# Nanobody substitutions against a SiaC family protein

A methionine projects from a loop beside a surface built mostly of β-strands, and together they make up much of the site examined here. The target is a SiaC family regulatory phosphoprotein domain-containing protein from unclassified Candidatus Cloacimonadota, and the binder is a nanobody (VHH). Every structure and outcome below comes from computational prediction, and none has been measured in a laboratory.

Target sequence: MEPYILTATKYTPYIELDLNMGTLKIIGDSYPENALELYQPLFTKIDVYFAEKIQILDIYLQIDYLNTSSSKMLIDFFTKLSEYFDKGNQISAIWKYPEDDEDYREQCMMFLEEAHFPYQLVGSAY

Starting nanobody: QVQLVESGGGLVQAGGSLRLSCAASGSIPSIFRRGWYRQAPGKQRELVAAISYSGATVYADSVKGRFTLSRDNAKNTVYLQMNSLKPEDTAVYYCNVVTDDAYWGQGTQVTVSS

This is the structural model for those sequences.
Amino acid sequence: MEPYILTATKYTPYIELDLNMGTLKIIGDSYPENALELYQPLFTKIDVYFAEKIQILDIYLQIDYLNTSSSKMLIDFFTKLSEYFDKGNQISAIWKYPEDDEDYREQCMMFLEEAHFPYQLVGSAY
Amino acid sequence: QVQLVESGGGLVQAGGSLRLSCAASGSIPSIFRRGWYRQAPGKQRELVAAISYSGATVYADSVKGRFTLSRDNAKNTVYLQMNSLKPEDTAVYYCNVVTDDAYWGQGTQVTVSS
């Protein structure tokens, strides 16, 4: 099974889903014209991944900016991940954010505080 | 850069035991999980056991009850205790650390004779 990879653009993040390893990376800014078109193929693959048996998914996020439509997609995604976690899947997230950006840290927390799965919110000087 | 060194493989008769060790060194970023994969000839690499940073473990169904994963954080080492070994456990065993990237050891051969 080959990884699903989208290379970054000026407006969209790098996305790498490796289902053999159970890892997801989303790195970069997200302000696409069509957030559904960008994210729905990824979410469909993850729905299939969790459909048959208990799985592992480690989710690495390093996103500096999310437009409103991307934020809505991510909220819906985290809700669905929490449902999968409640069924016994081993899901966790690490979200790396710029350590000097308190407003963004609070935004990250708003996504994560409703999550049922464990997470680490890591400030960094990048 | 993360370096992983496996040890403890070898030849053992069915029903026997082995203990694998994996020491990690270098600058290690935030860890999701550590564990062991294996690859038998002609097959794809498969998960054997993993332990998350919070201590939660997962085991492949084929090894549950026979293999035990543990860790020693002071030595930055994970262990795989393999009991009641079967010929189908024969494979190269790779330790693995998952962070923002995946790191692999060089592999250690485990051969279980009937």

Residues are numbered sequentially along each chain, without an antibody numbering scheme. In the starting model, the binder's F32 lies against target D58, I59, Y60, S92, A93 and I94, while its R33 forms a salt bridge with target D58. Binder Y53 and V58 meet target Q120 and I56, respectively. Binder D100 and D101 engage target K25, and framework residues Y37 and W104 rest against the target's loop methionine, M21.

Each candidate adds one substitution to the working design and is compared with it. The working design is initially the starting nanobody and changes only when a candidate improves on it.

## F32Y

Replacing F32 in the binder's CDR1 with tyrosine has a strongly negative predicted effect. The phenylalanine covers target D58, I59, Y60, S92, A93 and I94, whereas the tyrosine candidate cannot be placed reliably on the target. Without a dependable model, one can only infer that the added hydroxyl brings unwelcome bulk or polarity.

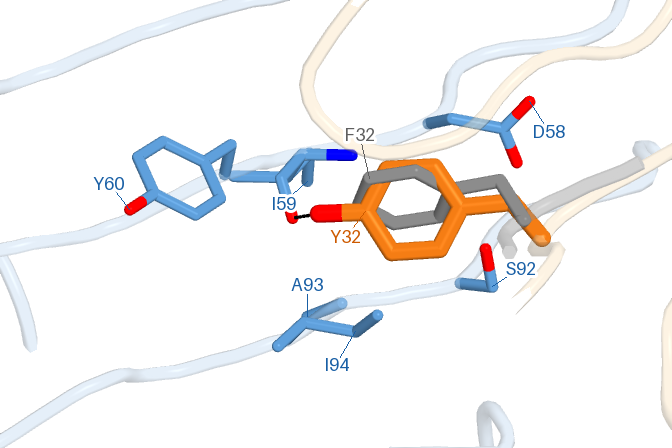
F32Y is shown with target D58, I59, Y60, S92, A93 and I94, with the old side chain in gray, the new one in orange and the target's residues in blue. Only one of the repeated predictions is pictured each time, with dashes for its possible hydrogen bonds; only those that persist from model to model count as bonds in the text.

## F32H

Histidine at the same position is heavily disfavored by the calculation. H32 holds no consistent contact with the target, and new contacts from neighboring binder I31 to target I94 and Q120 do not compensate. The smaller, more polar ring appears to be a poor substitute for phenylalanine's hydrocarbon surface.

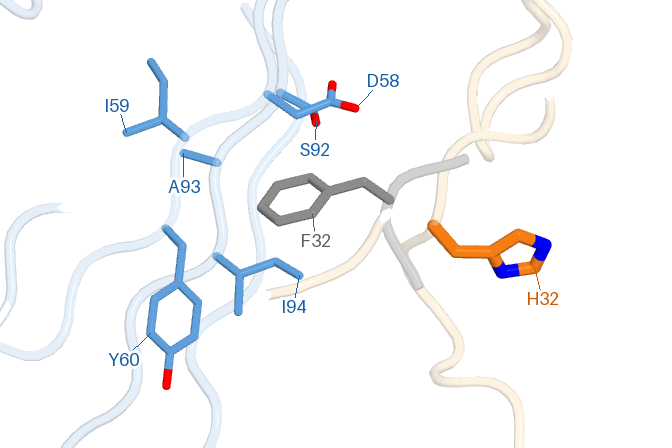
F32H is shown with target D58, I59, Y60, S92, A93 and I94.

## F32S

The F32S candidate is predicted to bind far more weakly. Serine keeps none of the ring's contacts, and binder Y53 leaves target Q120. Binder I31 gains target I94 and Q120, and binder D100 forms a salt bridge with target K96, but these gains apparently cannot replace the lost nonpolar packing. F32 stays.

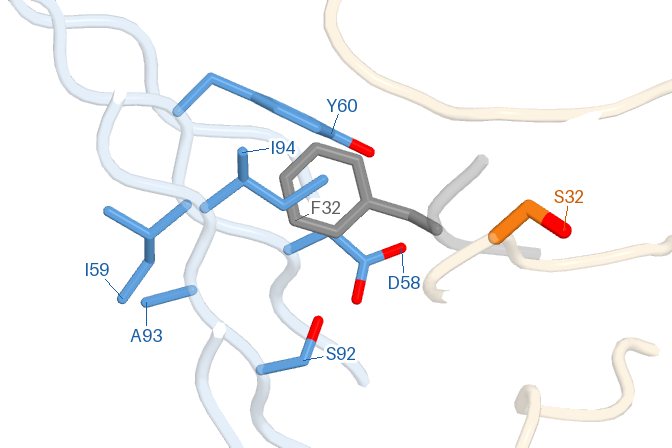
F32S is shown with target D58, I59, Y60, S92, A93 and I94.

## V98Y

V98Y, in CDR3, has a large negative predicted effect. The valine only grazes target M21, T23 and D58. Tyrosine presses against M21, but the nanobody shifts: its F32 gives up target I59, S92 and A93 and picks up K25, while its R33 gains target T23 and the G22 backbone. The large ring probably cannot fit without displacing F32.

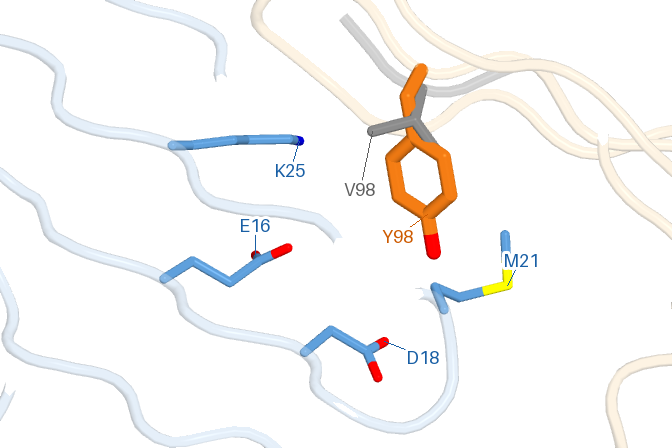
V98Y is shown with target E16, D18, M21 and K25, with the old binder superimposed on the new pose.

## D100E

Changing D100 in CDR3 to glutamate is favored by the calculation. Both residues make a backbone hydrogen bond to target K25 and lie against target Y60. Glutamate adds a hydrogen bond to Y60 and a salt bridge with target K96. Since the charge is unchanged, the benefit probably comes from the reach of one extra methylene. D100E enters the working design.

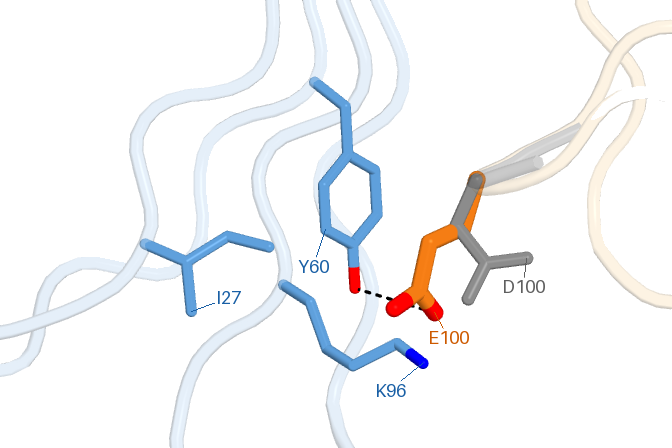
D100E is shown with target I27, Y60 and K96.

## Y53F

With Y53F in CDR2, the nanobody is predicted to bind more tightly. Tyrosine contacts only target Q120, whereas phenylalanine spreads across S92, I94, P118, Y119 and Q120. Binder S54 also gains target P118, although binder I31 loses a backbone hydrogen bond to Q120 and F32 loses S92. Removing the hydroxyl seems to let the ring settle more fully against the target. Y53F is carried forward alongside D100E.

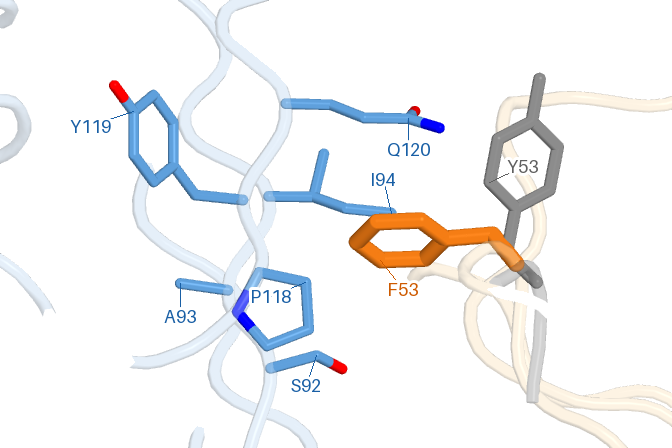
Y53F is shown with target S92, A93, I94, P118, Y119 and Q120.

## F32L

Leucine at binder position 32 leaves predicted binding about the same. It retains phenylalanine's contacts with target D58, I59, A93 and I94, losing only Y60. This suggests that nonpolar character and a suitable size matter more here than aromaticity. With no gain, the working design keeps F32.

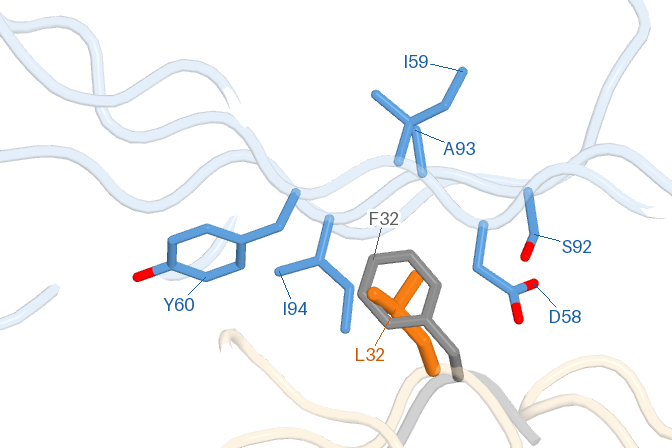
F32L is shown with target D58, I59, Y60, S92, A93 and I94.

## T99Q

The predicted effect of T99Q, in CDR3, is negative. Neither threonine nor glutamine makes a persistent contact with the target, so the contacts do not explain the result. An effect on loop shape is possible, since β-branched threonine has different backbone preferences from glutamine. T99 is retained.

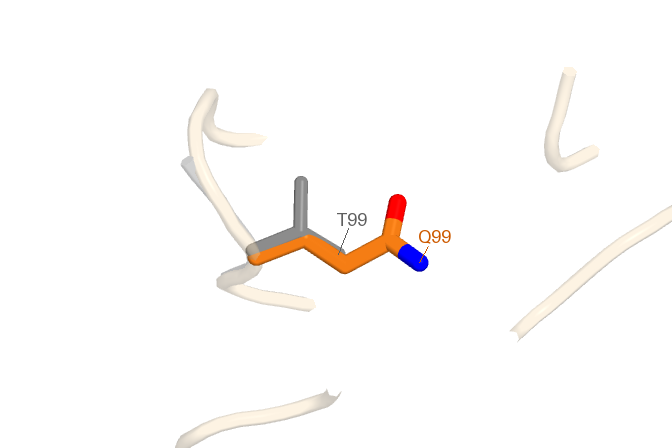
T99Q is shown with no target residue near enough to be drawn.

## V58S

The calculation is essentially indifferent to V58S in CDR2. The binder's valine rests against target I56, while serine only brushes I56 and Q90, and binder F53 loses target I94. The valine's small hydrophobic contact seems to contribute little, but serine offers no advantage and is not adopted.

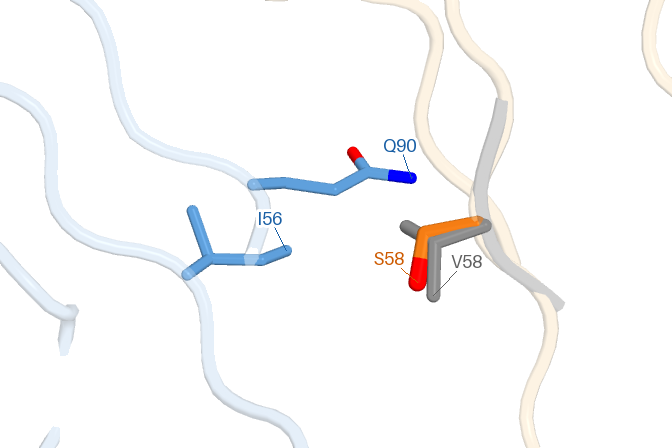
Binder V58S is shown with target I56 and Q90.

## A56V

A56V, also in CDR2, has a neutral predicted effect. The binder's alanine scarcely reaches target Q90, and valine makes fuller contact with it, while binder F53 loses target I94. Extra hydrocarbon against a polar glutamine may be worth little, or the two changes may cancel. The binder keeps A56.

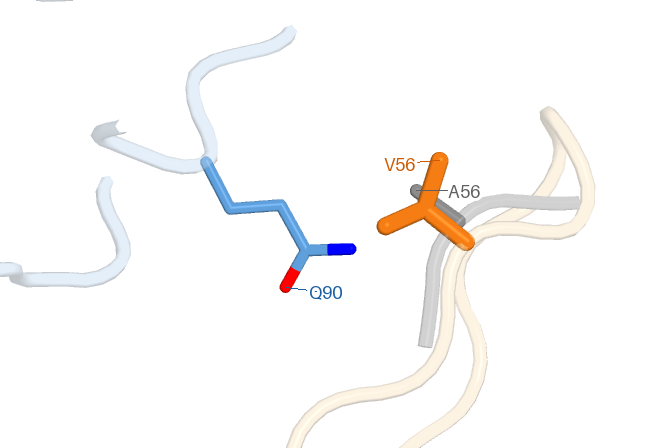
Binder A56V is shown with target Q90.

## F53I

Isoleucine in place of binder F53 is disfavored by the calculation. The ring's contacts with target S92, I94, P118, Y119 and Q120 shrink to a glancing touch on Q120, and binder S54 loses P118. Binder I31 recovers its backbone hydrogen bond to Q120 and F32 regains S92, without making up the difference. Hydrophobicity alone appears insufficient, as the shorter, branched side chain cannot cover the same surface.

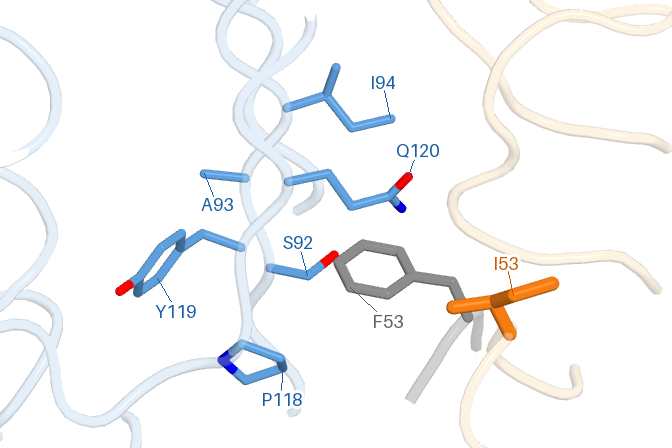
F53I is shown with target S92, A93, I94, P118, Y119 and Q120.

## R33E

Reversing the charge in CDR1 with R33E is predicted to weaken binding greatly. Arginine forms a salt bridge with target D58, lies against I56 and D58, and hydrogen-bonds to the M21 backbone. The glutamate candidate yields no trustworthy binding geometry. A likely cause is that it removes the salt bridge and puts a negative charge beside D58. R33 stays.

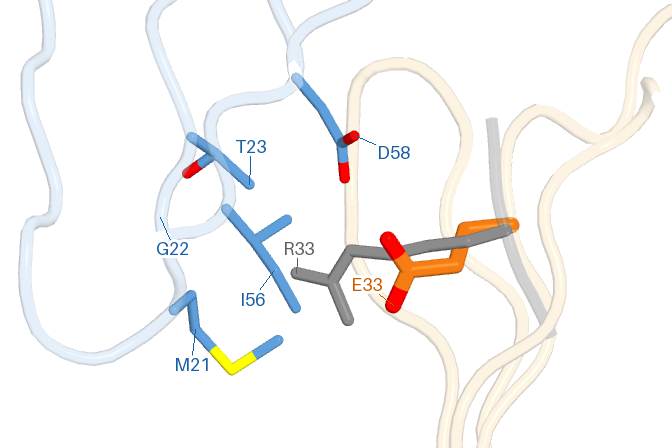
R33E is shown with target M21, G22, T23, I56 and D58, with the variant superimposed on the earlier design's pose.

## S30Y

The calculation strongly disfavors S30Y in CDR1. Serine sits against target I94, whereas tyrosine contacts target V122 instead. The ring may be too large for the serine's place, although this exchange of contacts does not fully account for so large a loss. The substitution is dropped.

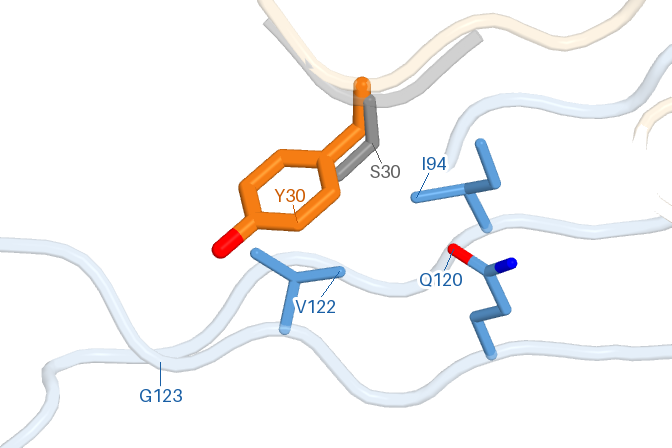
S30Y is shown with target I94, Q120, V122 and G123.

## A102L

A102L, in CDR3, has a positive predicted effect. Alanine makes only marginal contact with target M21, while leucine fits against it, joining binder Y37 and W104 around the methionine. Better burial of this flexible, nonpolar side chain plausibly outweighs the contact lost between binder F53 and target I94. The working design now carries Y53F, D100E and A102L.

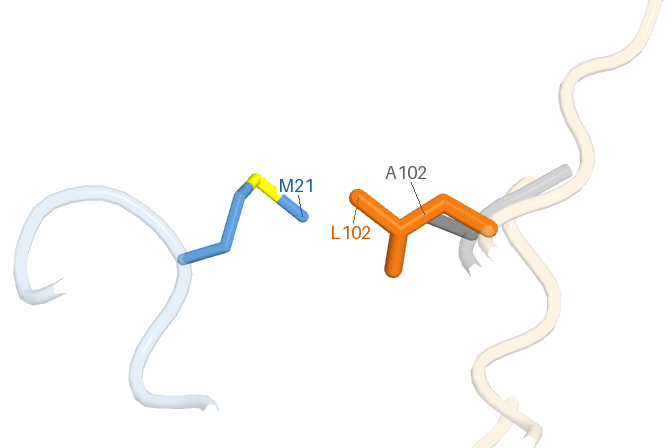
A102L is shown with target M21.

## F53K

The F53K candidate is predicted to bind more weakly. Lysine keeps target Q120 but abandons S92, P118 and Y119, and binder S54 loses P118. Binder R33 trades a hydrogen bond with target Q90 for one to the M21 backbone and closer contact with D58, while binder I31 regains its backbone hydrogen bond to Q120. A flexible, charged chain seems unable to replace the flat, nonpolar ring, and F53 remains.

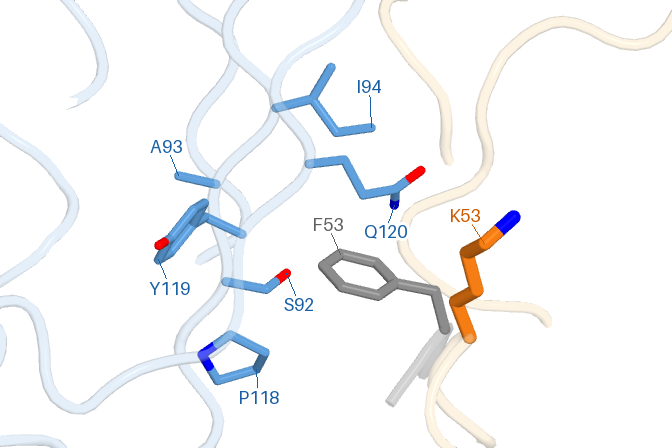
F53K is shown with target S92, A93, I94, P118, Y119 and Q120.

## S54I

Predicted binding is essentially unchanged by S54I in CDR2. Serine and isoleucine both contact target P118, and the candidate gains a backbone hydrogen bond from binder I31 to target Q120. The larger side chain finds no new partner, which may be why it adds nothing appreciable. S54 is kept.

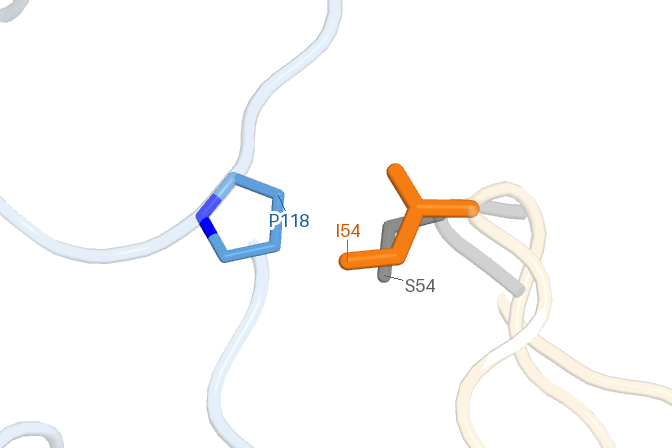
S54I is shown with target P118.

## A56S

Serine at binder position 56 is neither favored nor disfavored by the calculation. It turns alanine's faint contact with target Q90 into a hydrogen bond, which may merely replace one that both groups could make with water. Alanine, valine and serine all perform similarly here, and the working design keeps alanine.

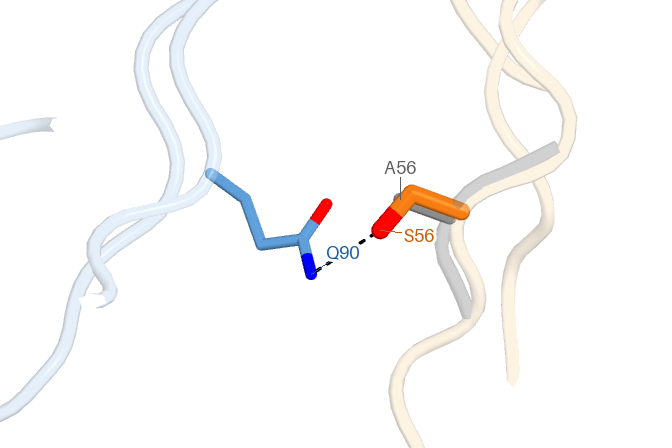
Binder A56S is shown with target Q90.

## F32W

Tryptophan at binder position 32 has a strongly negative predicted effect. It still meets target D58, Y60 and I94 but loses I59, S92 and A93. Binder S30 loses target I94, and binder R33 and T57 lose their hydrogen bonds to target Q90, with R33 turning to the M21 backbone. The indole is probably too large to sit where phenylalanine or leucine does, so it disturbs the surrounding interface. F32 is retained.

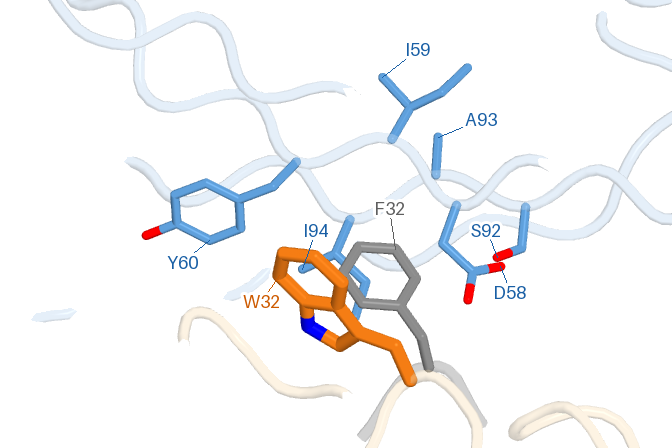
F32W is shown with target D58, I59, Y60, S92, A93 and I94.

## E100Q

With E100Q in CDR3, the nanobody is predicted to bind about as tightly as before. Glutamine preserves the backbone hydrogen bond to target K25 and both the hydrogen bond and packing with Y60. The salt bridge with target K96 disappears, while binder F53 regains target I94. Taken with D100E, this suggests that reaching Y60 matters more than carrying a charge. E100 stays.

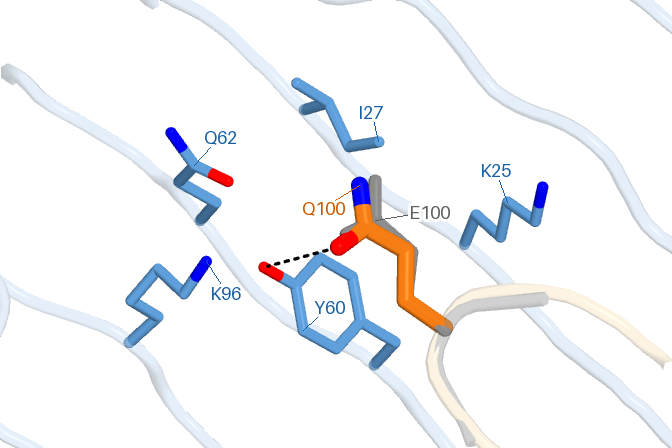
E100Q is shown with target K25, I27, Y60, Q62 and K96.

## The final design

The best design overall combines Y53F, D100E and A102L. It is predicted to bind far more tightly than the starting nanobody, and its interface is modelled with confidence.

Final nanobody: QVQLVESGGGLVQAGGSLRLSCAASGSIPSIFRRGWYRQAPGKQRELVAAISFSGATVYADSVKGRFTLSRDNAKNTVYLQMNSLKPEDTAVYYCNVVTEDLYWGQGTQVTVSS

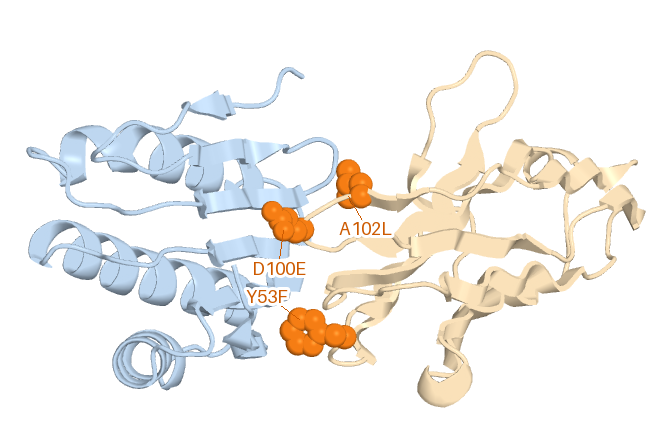
The whole final complex is shown with the target in pale blue, the binder in pale orange and the side chains that differ from the start as orange spheres.

## What this target wants from a binder

The predictions favor a nonpolar side chain of moderate size at binder position 32, over the target strands bearing D58 to Y60 and S92 to I94. Phenylalanine and leucine serve about equally, while tyrosine, histidine, serine and tryptophan are all strongly disfavored. Beside it, the calculation favors keeping R33, which in the final model pairs with target D58 and hydrogen-bonds to Q90.

At binder position 53, phenylalanine is preferred to tyrosine, isoleucine or lysine, apparently because its flat, nonpolar ring can cover target S92 and P118 to Q120. Position 100 favors a polar side chain long enough to hydrogen-bond to target Y60, either glutamate or glutamine. Leucine is favored over alanine at position 102, where it joins binder Y37 and W104 against target M21. Those framework contacts and the salt bridge from binder D101 to target K25 persist in the final model, but their importance is untested.

Binder positions 54, 56 and 58 tolerate the substitutions tried without predicted gain. The calculations argue against a negative charge at position 33, a bulky tyrosine at 30 or 98, and glutamine at 99. Overall, they favor modest changes that extend contact with the target while leaving F32 and R33 in place.